The nanobody in this study covered a broad surface of L-2,4-diaminobutyric acid acetyltransferase from Alphaproteobacteria, made up of aromatic-rich strands, neighboring helices and exposed loops.

Target: MPRDGILGDSVSDLGKGSAGPDRSKPEITFRAPEVEDGSEVWRLIQDINALDDNSMYCNLLQCSHFSETCGLAEMDGEIVGWVSGYRPPSDPDTLFVWQVAVHPKARGQGVAKRLILWVLGQQQNRDVRFLHSTITASNKASWALFTSIAAAYDADMDRDAHFEEELHFDGEAKTEHLVQIGPIRHRRLKQVA

Starting nanobody: DVQLVESGGGSVQAGGSLRLSCAASGKTSSIHFVGWFRQAPGKEREGVAAGLVLYSSFYYADSVKGRFTVSLDNAENTVYLQMNSLKPEDTALYYCAAAVRTESEVIIGPFKTYWGQGTQVTVSS

In silico complex, binder last:
Amino acid sequence: MPRDGILGDSVSDLGKGSAGPDRSKPEITFRAPEVEDGSEVWRLIQDINALDDNSMYCNLLQCSHFSETCGLAEMDGEIVGWVSGYRPPSDPDTLFVWQVAVHPKARGQGVAKRLILWVLGQQQNRDVRFLHSTITASNKASWALFTSIAAAYDADMDRDAHFEEELHFDGEAKTEHLVQIGPIRHRRLKQVA
Amino acid sequence: DVQLVESGGGSVQAGGSLRLSCAASGKTSSIHFVGWFRQAPGKEREGVAAGLVLYSSFYYADSVKGRFTVSLDNAENTVYLQMNSLKPEDTALYYCAAAVRTESEVIIGPFKTYWGQGTQVTVSS
């Protein structure tokens, strides 16, 4: 398992009980998206990864229809982090994480991990038992992030999870691994809420 | 690359039904997310229904919930939108969208989104 990338910034568990205020950087705060946030989310992603205009509508959809499983990180009134997730109607105890973006100026502060933990800690998500994502074998940052989340929950991590209704369009061999973390137990491990 | 071609649009009276198809070709095994979007004249494009192929289950806009259903034919690389109990406000150009996961060291789970050219649905009162 890769141990580099996002975890290299020494992310602390949920920030609670940490040392006194860090006065060298503005505080990062978390919230759910509103529909009005979609264009700024798109700009964040475009600035980092150069997306076309058509992708903006996908971000607007996420802000309007999936707001309960998405999260924003703000610093100085600017969106600097984004997580999008999805609880499949067929598997409602699962949260699938499909996109995480952190602006370079907010890196080194565990924003990606904190965002996912923040979403899982919301009252509407307290019944989530499994965290899913698909990750390419070479994506060290993704593997490190999900390994750290599994450790925070003291949960099992399955790198090639299997379930009854896994579906793929016909054609080429898979290049991604379905990762499952769980069962997640929302308990005294400094729950985010 | 992925190409998407919508079909099945047309004119129908209120209360009627239409079934839209979205045929995908190219690197279709890389398609991660599919959705239907629509754009009425003078309005912003809006999401109608979307979900991950992996689960074959979908969320719907409140305005279409209970009336519209998405289904997949994985063997034919096709996404369907069954539209029942159509209303004049459903009149729009309907687009299929597919997102393909790309690789990035700076974000997790980046997507490139591909769009069809759209198929017109017109519902008369």
């Amino acid at each position: 398992m890769p141990r580099d990338g996002i975890l290299g910034d020494s992310v602390s568990d949920l920030g609670k009980g940490s040392a006194g205020p860090d006065r060298s950087k503005p505080e990062i705060t978390f919230r759910a998206p509103e529909v009005e946030d979609g264009s700024e989310v798109w700009r964040l992603i475009q600035d980092i990864n150069a997306l076309d205009d058509n992708s903006m509508y996908c971000n607007l959809l996420q802000c309007s229809h999936f707001s309960e499983t998405c999260g924003l990180a703000e610093m100085d009134g600017e969106i600097v982090g984004w997580v999008s997730g999805y609880r499949p109607p067929s598997d409602p105890d699962t949260l699938f994480v499909w996109q995480v973006a952190v602006h370079p100026k907010a890196r080194g502060q565990g924003v990606a991990k904190r965002l996912i933990l923040w979403v899982l800690g919301q009252q509407q998500n307290r019944d989530v038992r499994f965290l899913h994502s698909t990750i390419t074998a070479s994506n060290k940052a993704s593997w490190a992030l999900f390994t750290s989340i599994a450790a925070a929950y003291d949960a099992d991590m399955d790198r090639d999870a299997h379930f009854e209704e896994e579906l793929h369009f016909d054609g080429e061999a898979k290049t991604e691994h379905l990762v499952q973390i769980g069962p997640i137990r929302h308990r005294r491990l400094k729950q985010v809420a | 690359d992925v190409q998407l071609v919508e079909s099945g649009g047309g004119s129908v009276q209120a209360g009627g039904s239409l079934r839209l198809s979205c045929a995908a070709s190219g690197k279709t095994s890389s398609i991660h997310f599919v959705g239907w979007f629509r754009q009425a004249p003078g309005k912003e494009r809006e999401g109608v229904a979307a979900g991950l192929v992996l689960y074959s289950s979908f969320y719907y806009a409140d305005s279409v919930k209970g009336r519209f259903t998405v289904s997949l034919d994985n063997a034919e690389n096709t996404v369907y939108l069954q539209m029942n109990s159509l209303k004049p406000e459903d009149t729009a150009l309907y687009y299929c969208a597919a997102a393909v996961r790309t690789e990035s060291e700076v974000i997790i789970g980046p997507f490139k989104t591909y769009w069809g050219q759209g198929t017109q649905v017109t519902v008369s009162s």

Residues are numbered sequentially along each chain, without antibody numbering conventions. The binder's CDR1 lay along target residues 169–172, CDR2 covered target Y86, P89 and F96, and CDR3 reached target W98 through A101. All structures and binding effects here are computed and would need testing in the laboratory. Each mutant was compared with the template, the best design up to that point. Mutations always refer to the binder.

## Mutant 1

E105->G and T113->E changed CDR3, where E105 had no steady contact and T113 rested on target S55. The mutant ranked level with the starting template. E113 packed against target W42 and M56 and hydrogen-bonded to the M56 backbone, but two hydrogen bonds elsewhere disappeared, perhaps cancelling the gain.

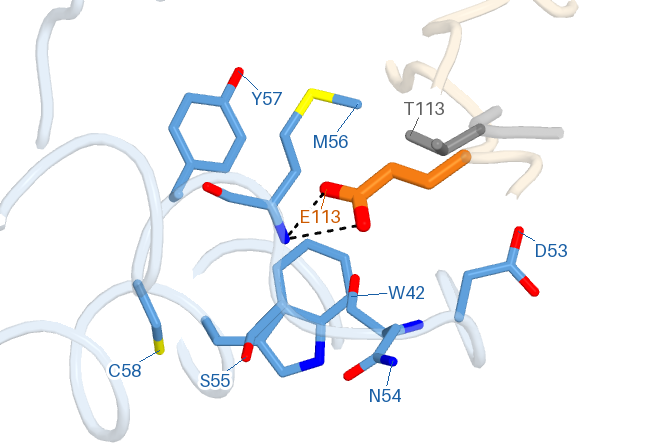
T113->E near target W42, S55 and M56, with the old side chain gray, the new one orange and target residues blue. Here and below, any dashes link polar atoms that lie close in one sampled model; the discussion ignores those that don't recur across predictions.

## Mutant 2

F33->L in CDR1 accompanied R101->K, K112->Y and T113->Q in CDR3. F33 had packed on target W98, while R101 bonded to target T134 and formed a salt bridge with E176. K112 grazed target D52, and T113 touched target S55. The calculation strongly disfavored the set and found no reliable pose. Lysine keeps arginine's charge but lacks its branched array of hydrogen-bond donors, one possible cause among several.

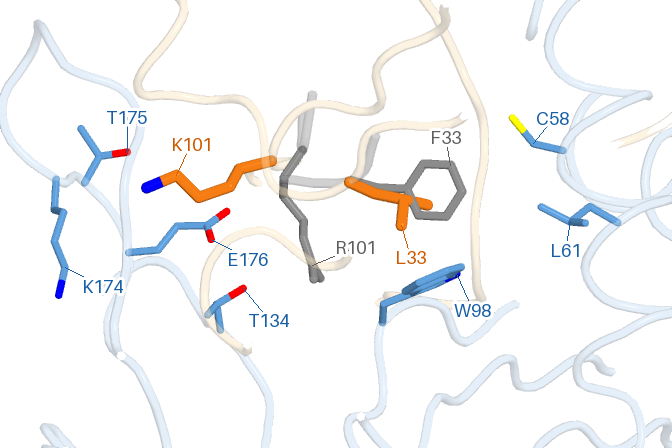
R101->K and F33->L laid onto the template's pose, near target W98, T134 and E176.

## Mutant 3

H32->R altered a CDR1 residue hydrogen-bonded to target E176. S57->H replaced a CDR2 serine that bonded to target Y86 and S90 and packed on P89. This was a poorer predicted binder. R32 made a salt bridge with target E176, but H57 retained only the packing on P89, suggesting that the ring fitted this loop badly.

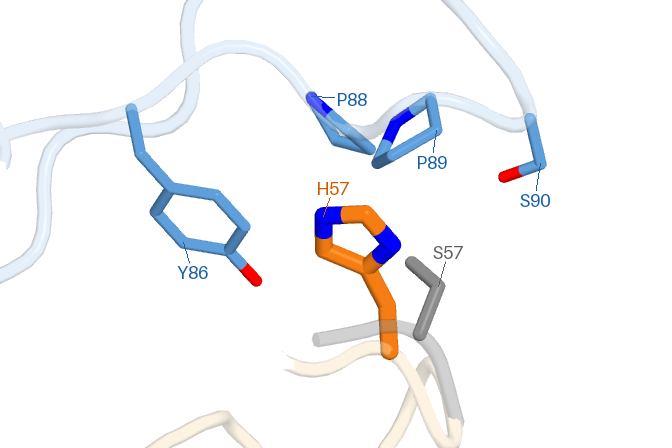
S57->H beside target Y86, P89 and S90.

## Mutant 4

L54->I changed a CDR2 residue lying on target F96, F163 and E166, and F111->N removed a CDR3 ring from target W98 and Q99. The ranking hardly moved. I54 kept both phenylalanine contacts but lost a backbone bond to target L167, and N111 made only glancing contacts. A new bond from the binder's P110 backbone to target Q99 may have compensated.

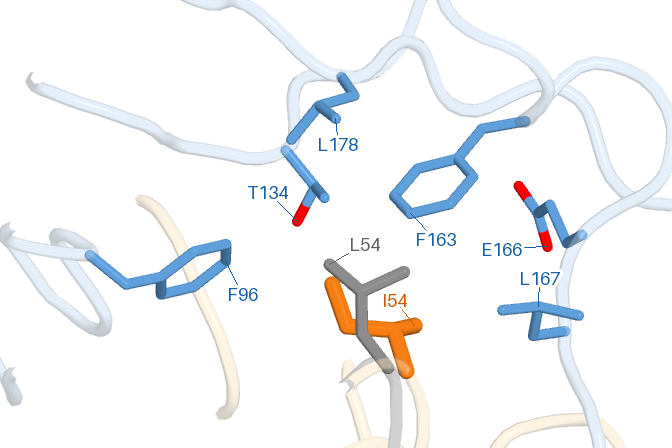
L54->I among target F96, F163, E166 and L167.

## Mutant 5

L54->G, S57->Y and Y59->S in CDR2 were combined with I107->L in CDR3. L54 had covered target F96 and F163, S57 bonded to target S90, Y59 spanned target F66, Y86, R87 and P89, and I107 met target V100 and A101. The mutant ranked far worse, with no dependable placement. Removing two large side chains while enlarging a small one probably spoiled the fit of CDR2.

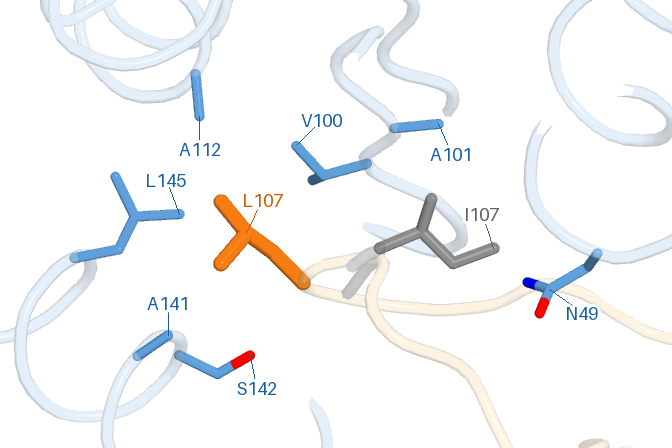
I107->L near target V100, A101 and L145.

## Mutant 6

L52->V shortened a CDR2 side chain resting on target Y86 and F96, and S57->N enlarged the serine bonded to target Y86 and S90. The pair was predicted to destabilize the complex. V52 exchanged target F96 for W98, while N57 kept one bond to target S90 and lost the bonds involving backbone atoms. Even modest size changes seemed costly here.

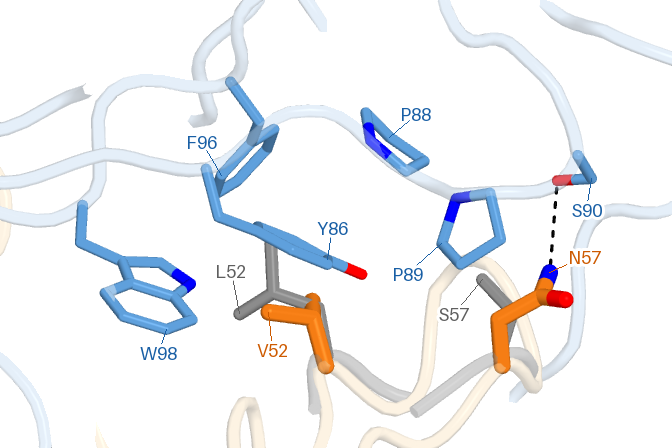
S57->N and L52->V near target Y86, S90, F96 and W98.

## Mutant 7

L52->N placed an amide where leucine had touched target Y86 and F96. S104->D changed a CDR3 residue that only brushed target N49. The calculation disfavored this mutant. N52 hydrogen-bonded to target Y86 but left F96, and D104 found no steady partner. A polar bond was probably a poor substitute for covering an aromatic surface.

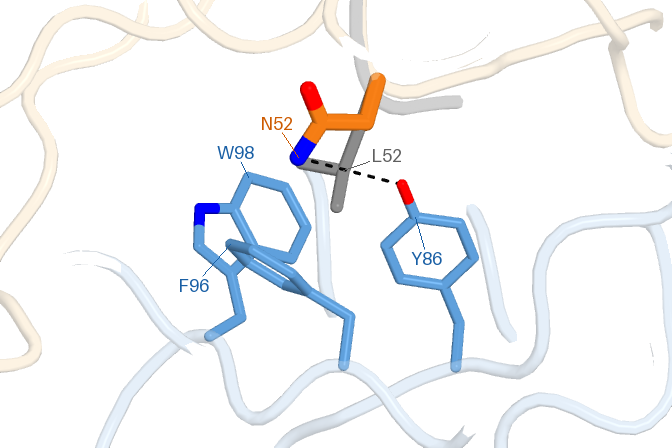
L52->N beside target Y86, F96 and W98.

## Mutant 8

The mutations were G51->Y and S57->R in CDR2, with F111->Y and T113->I in CDR3. G51 had grazed target Y86 and S57 bonded to it, while F111 lay on target W98 and T113 on target S55. A much poorer predicted binder resulted, and its position was uncertain. All four replacements were larger, so crowding was plausible.

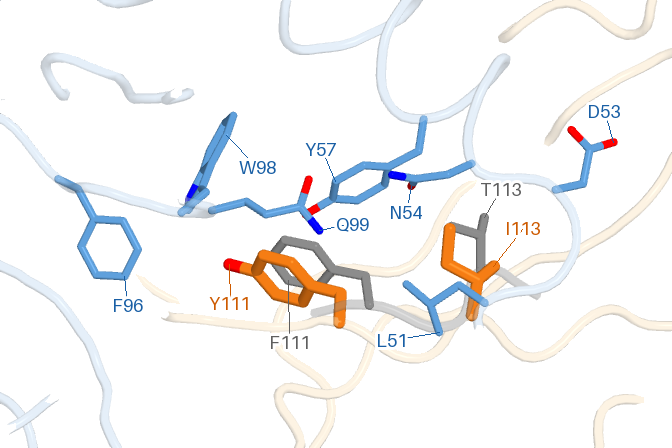
F111->Y and T113->I near target N54, Y57, W98 and Q99.

## Mutant 9

T28->I in CDR1 and S57->I in CDR2 replaced residues hydrogen-bonded to the target's D170 backbone and S90, respectively. The mutant ranked far below the template and yielded no trustworthy pose. Isoleucine cannot hydrogen-bond through its side chain, which may explain the result, although the two effects could not be separated.

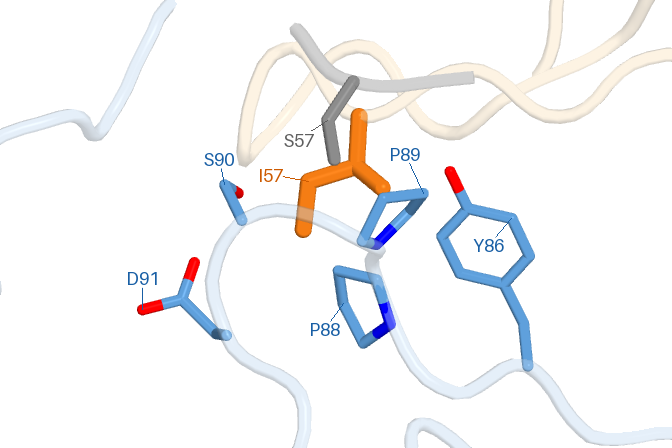
S57->I laid onto the template's pose, beside target Y86, P89 and S90.

## Mutant 10

G51->A, F58->Y and Y59->W in CDR2 came with S104->D. Of the old residues, only Y59 made substantial contacts, packing around target Y86 and bonding to the R87 backbone. The combination was disfavored by the calculation. Y58 reached target L167 and D104 bonded to target N49, but W59 packed only on target H65. Losing the tyrosine's network, along with the bond between binder S57 and target Y86, likely outweighed the additions.

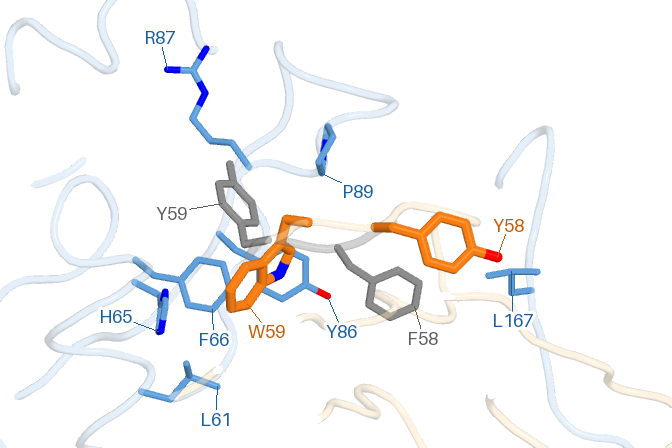
Y59->W and F58->Y near target H65, Y86, R87 and L167.

## Mutant 11

S56->G removed a CDR2 side chain touching target L167, and T113->E lengthened the residue on target S55. These mutations were predicted to stabilize the complex, and the mutant became the template. E113 hydrogen-bonded to target S55 and the M56 backbone, and binder G109 gained a backbone bond to target Q99. Carboxylates suit the exposed backbone NH groups often found where a helix begins. However, T113->E had brought no net gain in mutant 1, so the flexibility of G56 or the retention of E105 may also have mattered.

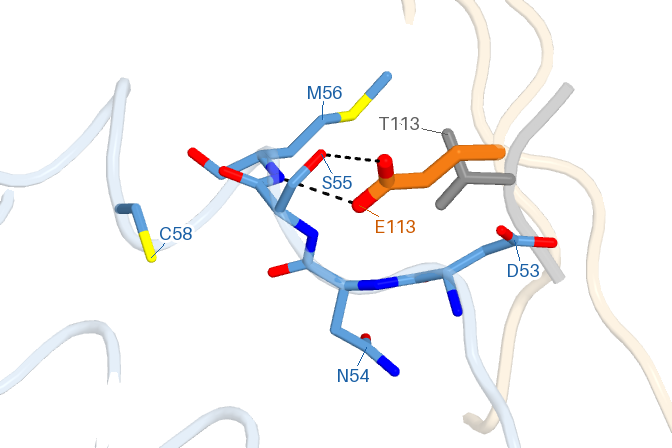
T113->E beside target N54, S55 and M56.

## Mutant 12

S29->R, F58->I, Y59->F and V106->I spanned all three CDRs. S29 had bonded to the target's E172 backbone and Y59 to its R87 backbone, whereas F58 and V106 made only light contacts. Against the new template, this ranked far worse. R29 had no steady partner and F59 kept only its packing on target Y86. A backbone bond from I106 to target S142 apparently could not replace the two lost bonds.

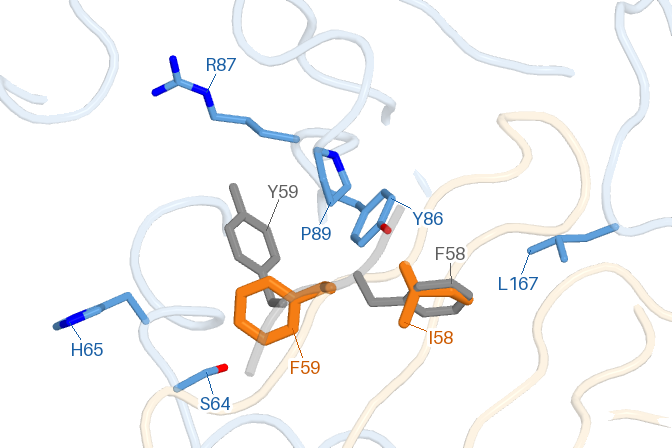
Y59->F and F58->I near target Y86, R87 and P89.

## Mutant 13

S29->G and S57->H replaced serines bonded to target E172 and S90. F58->M changed a residue at the margin of target P89, and F111->I one packed on target N54, W98 and Q99. The calculation heavily disfavored the mutant and could not place it reliably. Disturbing both serines was a possible cause.

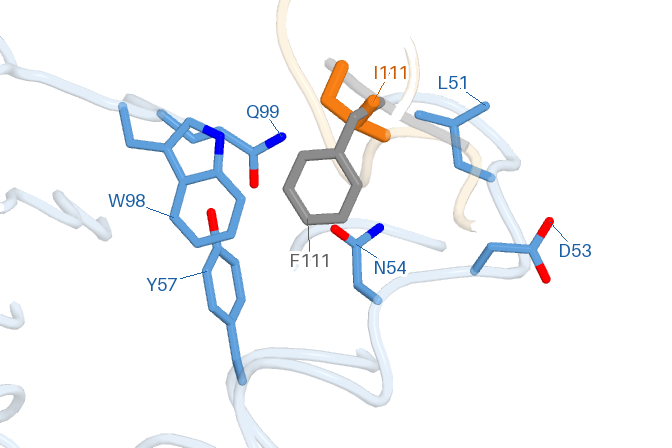
F111->I laid onto the template's pose, near target N54, W98 and Q99.

## Mutant 14

R101->N shortened the arginine linking target W98, T134 and E176, while F111->W enlarged the ring on target W98 and Q99. The changes were predicted to destabilize the complex severely. N101 retained just a hydrogen bond to target E176, and W111 packed on target W98 and bonded to its backbone. The missing salt bridge was a likely contributor, though tryptophan's bulk could also have hurt.

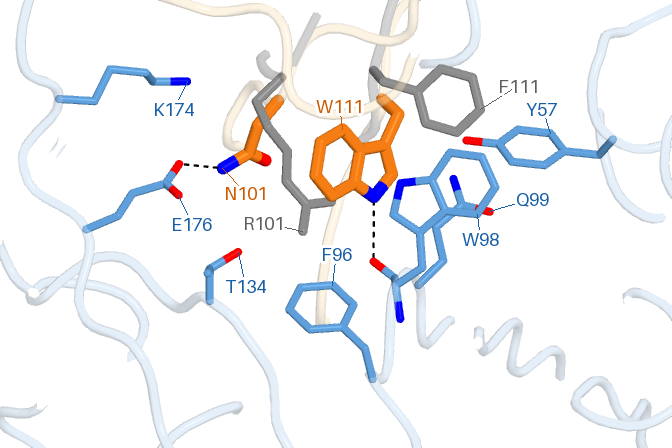
F111->W and R101->N near target W98, T134 and E176.

## Mutant 15

T28->V and S29->R replaced CDR1 residues bonded to the target backbone at D170 and E172. L52->Y and S57->K changed the CDR2 contacts with target Y86, F96 and S90. This was a far poorer predicted binder, without a credible pose. The loss of three hydroxyl groups and the added bulk could both have contributed.

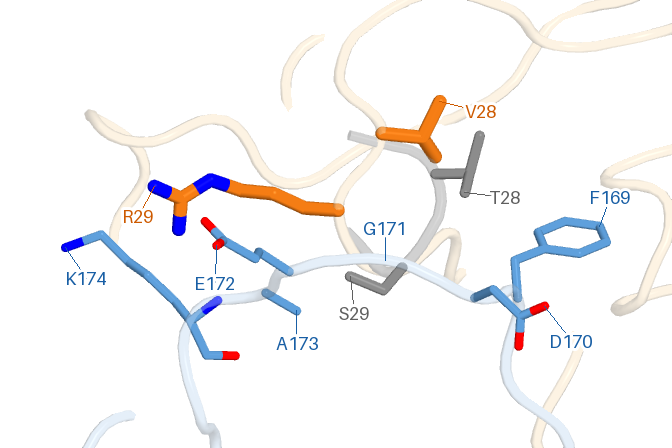
S29->R and T28->V laid onto the template's pose, along target F169, D170 and E172.

## Mutant 16

L52->N and L54->I changed the CDR2 leucines, the first on target Y86 and F96, the second on target F163 and E166. The mutant ranked worse. N52 again held target Y86 without F96, and I54 made only faint contacts. Since L54->I had been tolerated in mutant 4, the asparagine was the likelier culprit, although the templates differed.

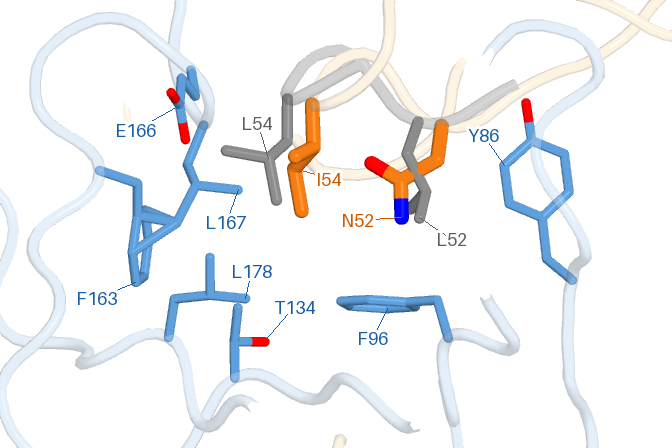
L54->I and L52->N near target Y86, F96 and F163.

## Mutant 17

S30->G in CDR1 joined T102->V, V106->D and P110->A in CDR3. S30 and T102 had no steady contacts, V106 skimmed target I48 and R107, and P110 skimmed target N49, L51 and Q99. The calculation favored this set, which became the template. D106 packed on target I48 and formed a salt bridge with target R107, while binder I107 gained contacts with target I45 and Q99. Charge pairing offered a plausible explanation, but no mutant isolated it, and G30, V102 and A110 might have helped through loop shape.

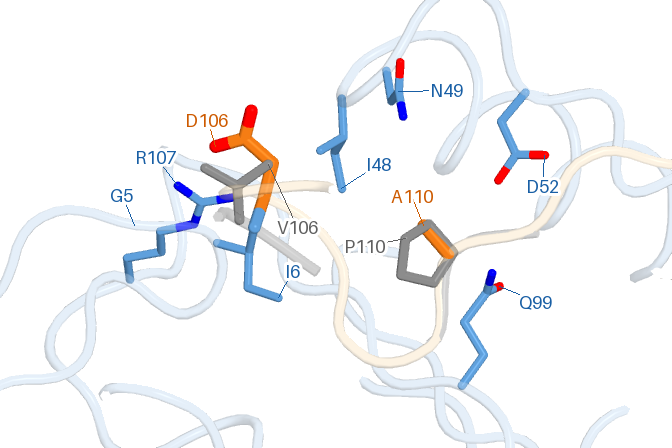
V106->D and P110->A near target I48, Q99 and R107.

## Mutant 18

H32->K and G51->S altered residues resting on target F96 and grazing target Y86. In CDR3, I108->D replaced a side chain packed on target L7, V100 and S142, and G109->Y a glycine bonded to target Q99. The mutant ranked much worse. K32 and D108 formed salt bridges with target E176 and R107, and Y109 took over the backbone bond to target V100. Yet the pose shifted, and binder S57 lost bonds to target Y86 and S90. Charge and bulk in this part of CDR3 probably displaced the binder.

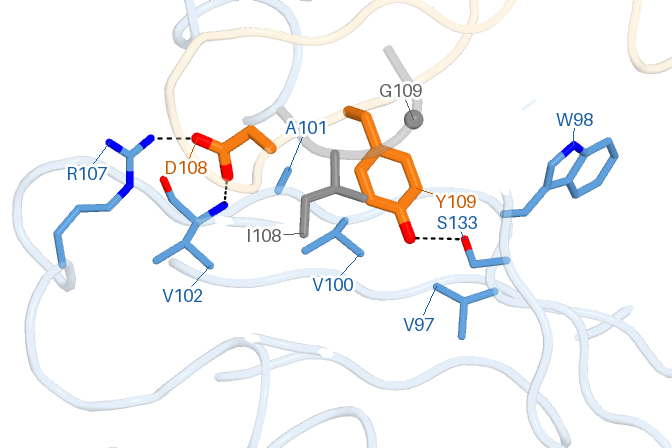
I108->D and G109->Y near target W98, V100 and R107.

## What the predictions favor

Mutant 17 was the best design and ranked far better than the start. It carried S56->G and T113->E from mutant 11, plus S30->G, T102->V, V106->D and P110->A.

Final nanobody: DVQLVESGGGSVQAGGSLRLSCAASGKTSGIHFVGWFRQAPGKEREGVAAGLVLYGSFYYADSVKGRFTVSLDNAENTVYLQMNSLKPEDTALYYCAAAVRVESEDIIGAFKEYWGQGTQVTVSS

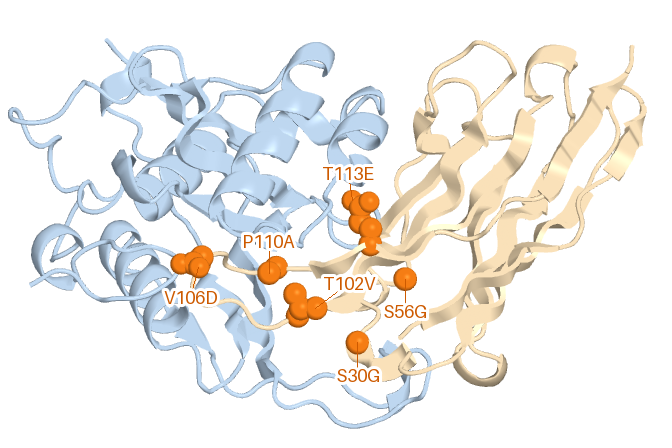
The final complex, with the target pale blue, the binder pale orange and side chains differing from the start as orange spheres.

Because mutations always came in groups, preferences at individual positions were inferred. In CDR2, the predictions favored leucine at binder position 52 over target Y86 and F96, a hydrophobic residue at 54, a small hydroxyl at 57 beside target S90, and tyrosine at 59 to reach the target's R87 backbone. Every mutant that replaced L52, S57 or Y59 ranked worse, as did those replacing T28 or S29 in CDR1.

In CDR3, the calculations favored arginine at 101 for target T134 and E176, hydrophobic side chains at 107 and 108 around target V100 and A101, and glycine at 109. Acidic residues at 106 and 113 suited target R107 and the S55–M56 segment. The predictions argued against enlarging small, closely fitted residues, making hydrophobic contacts polar, or adding salt bridges at the expense of established packing and hydrogen bonds.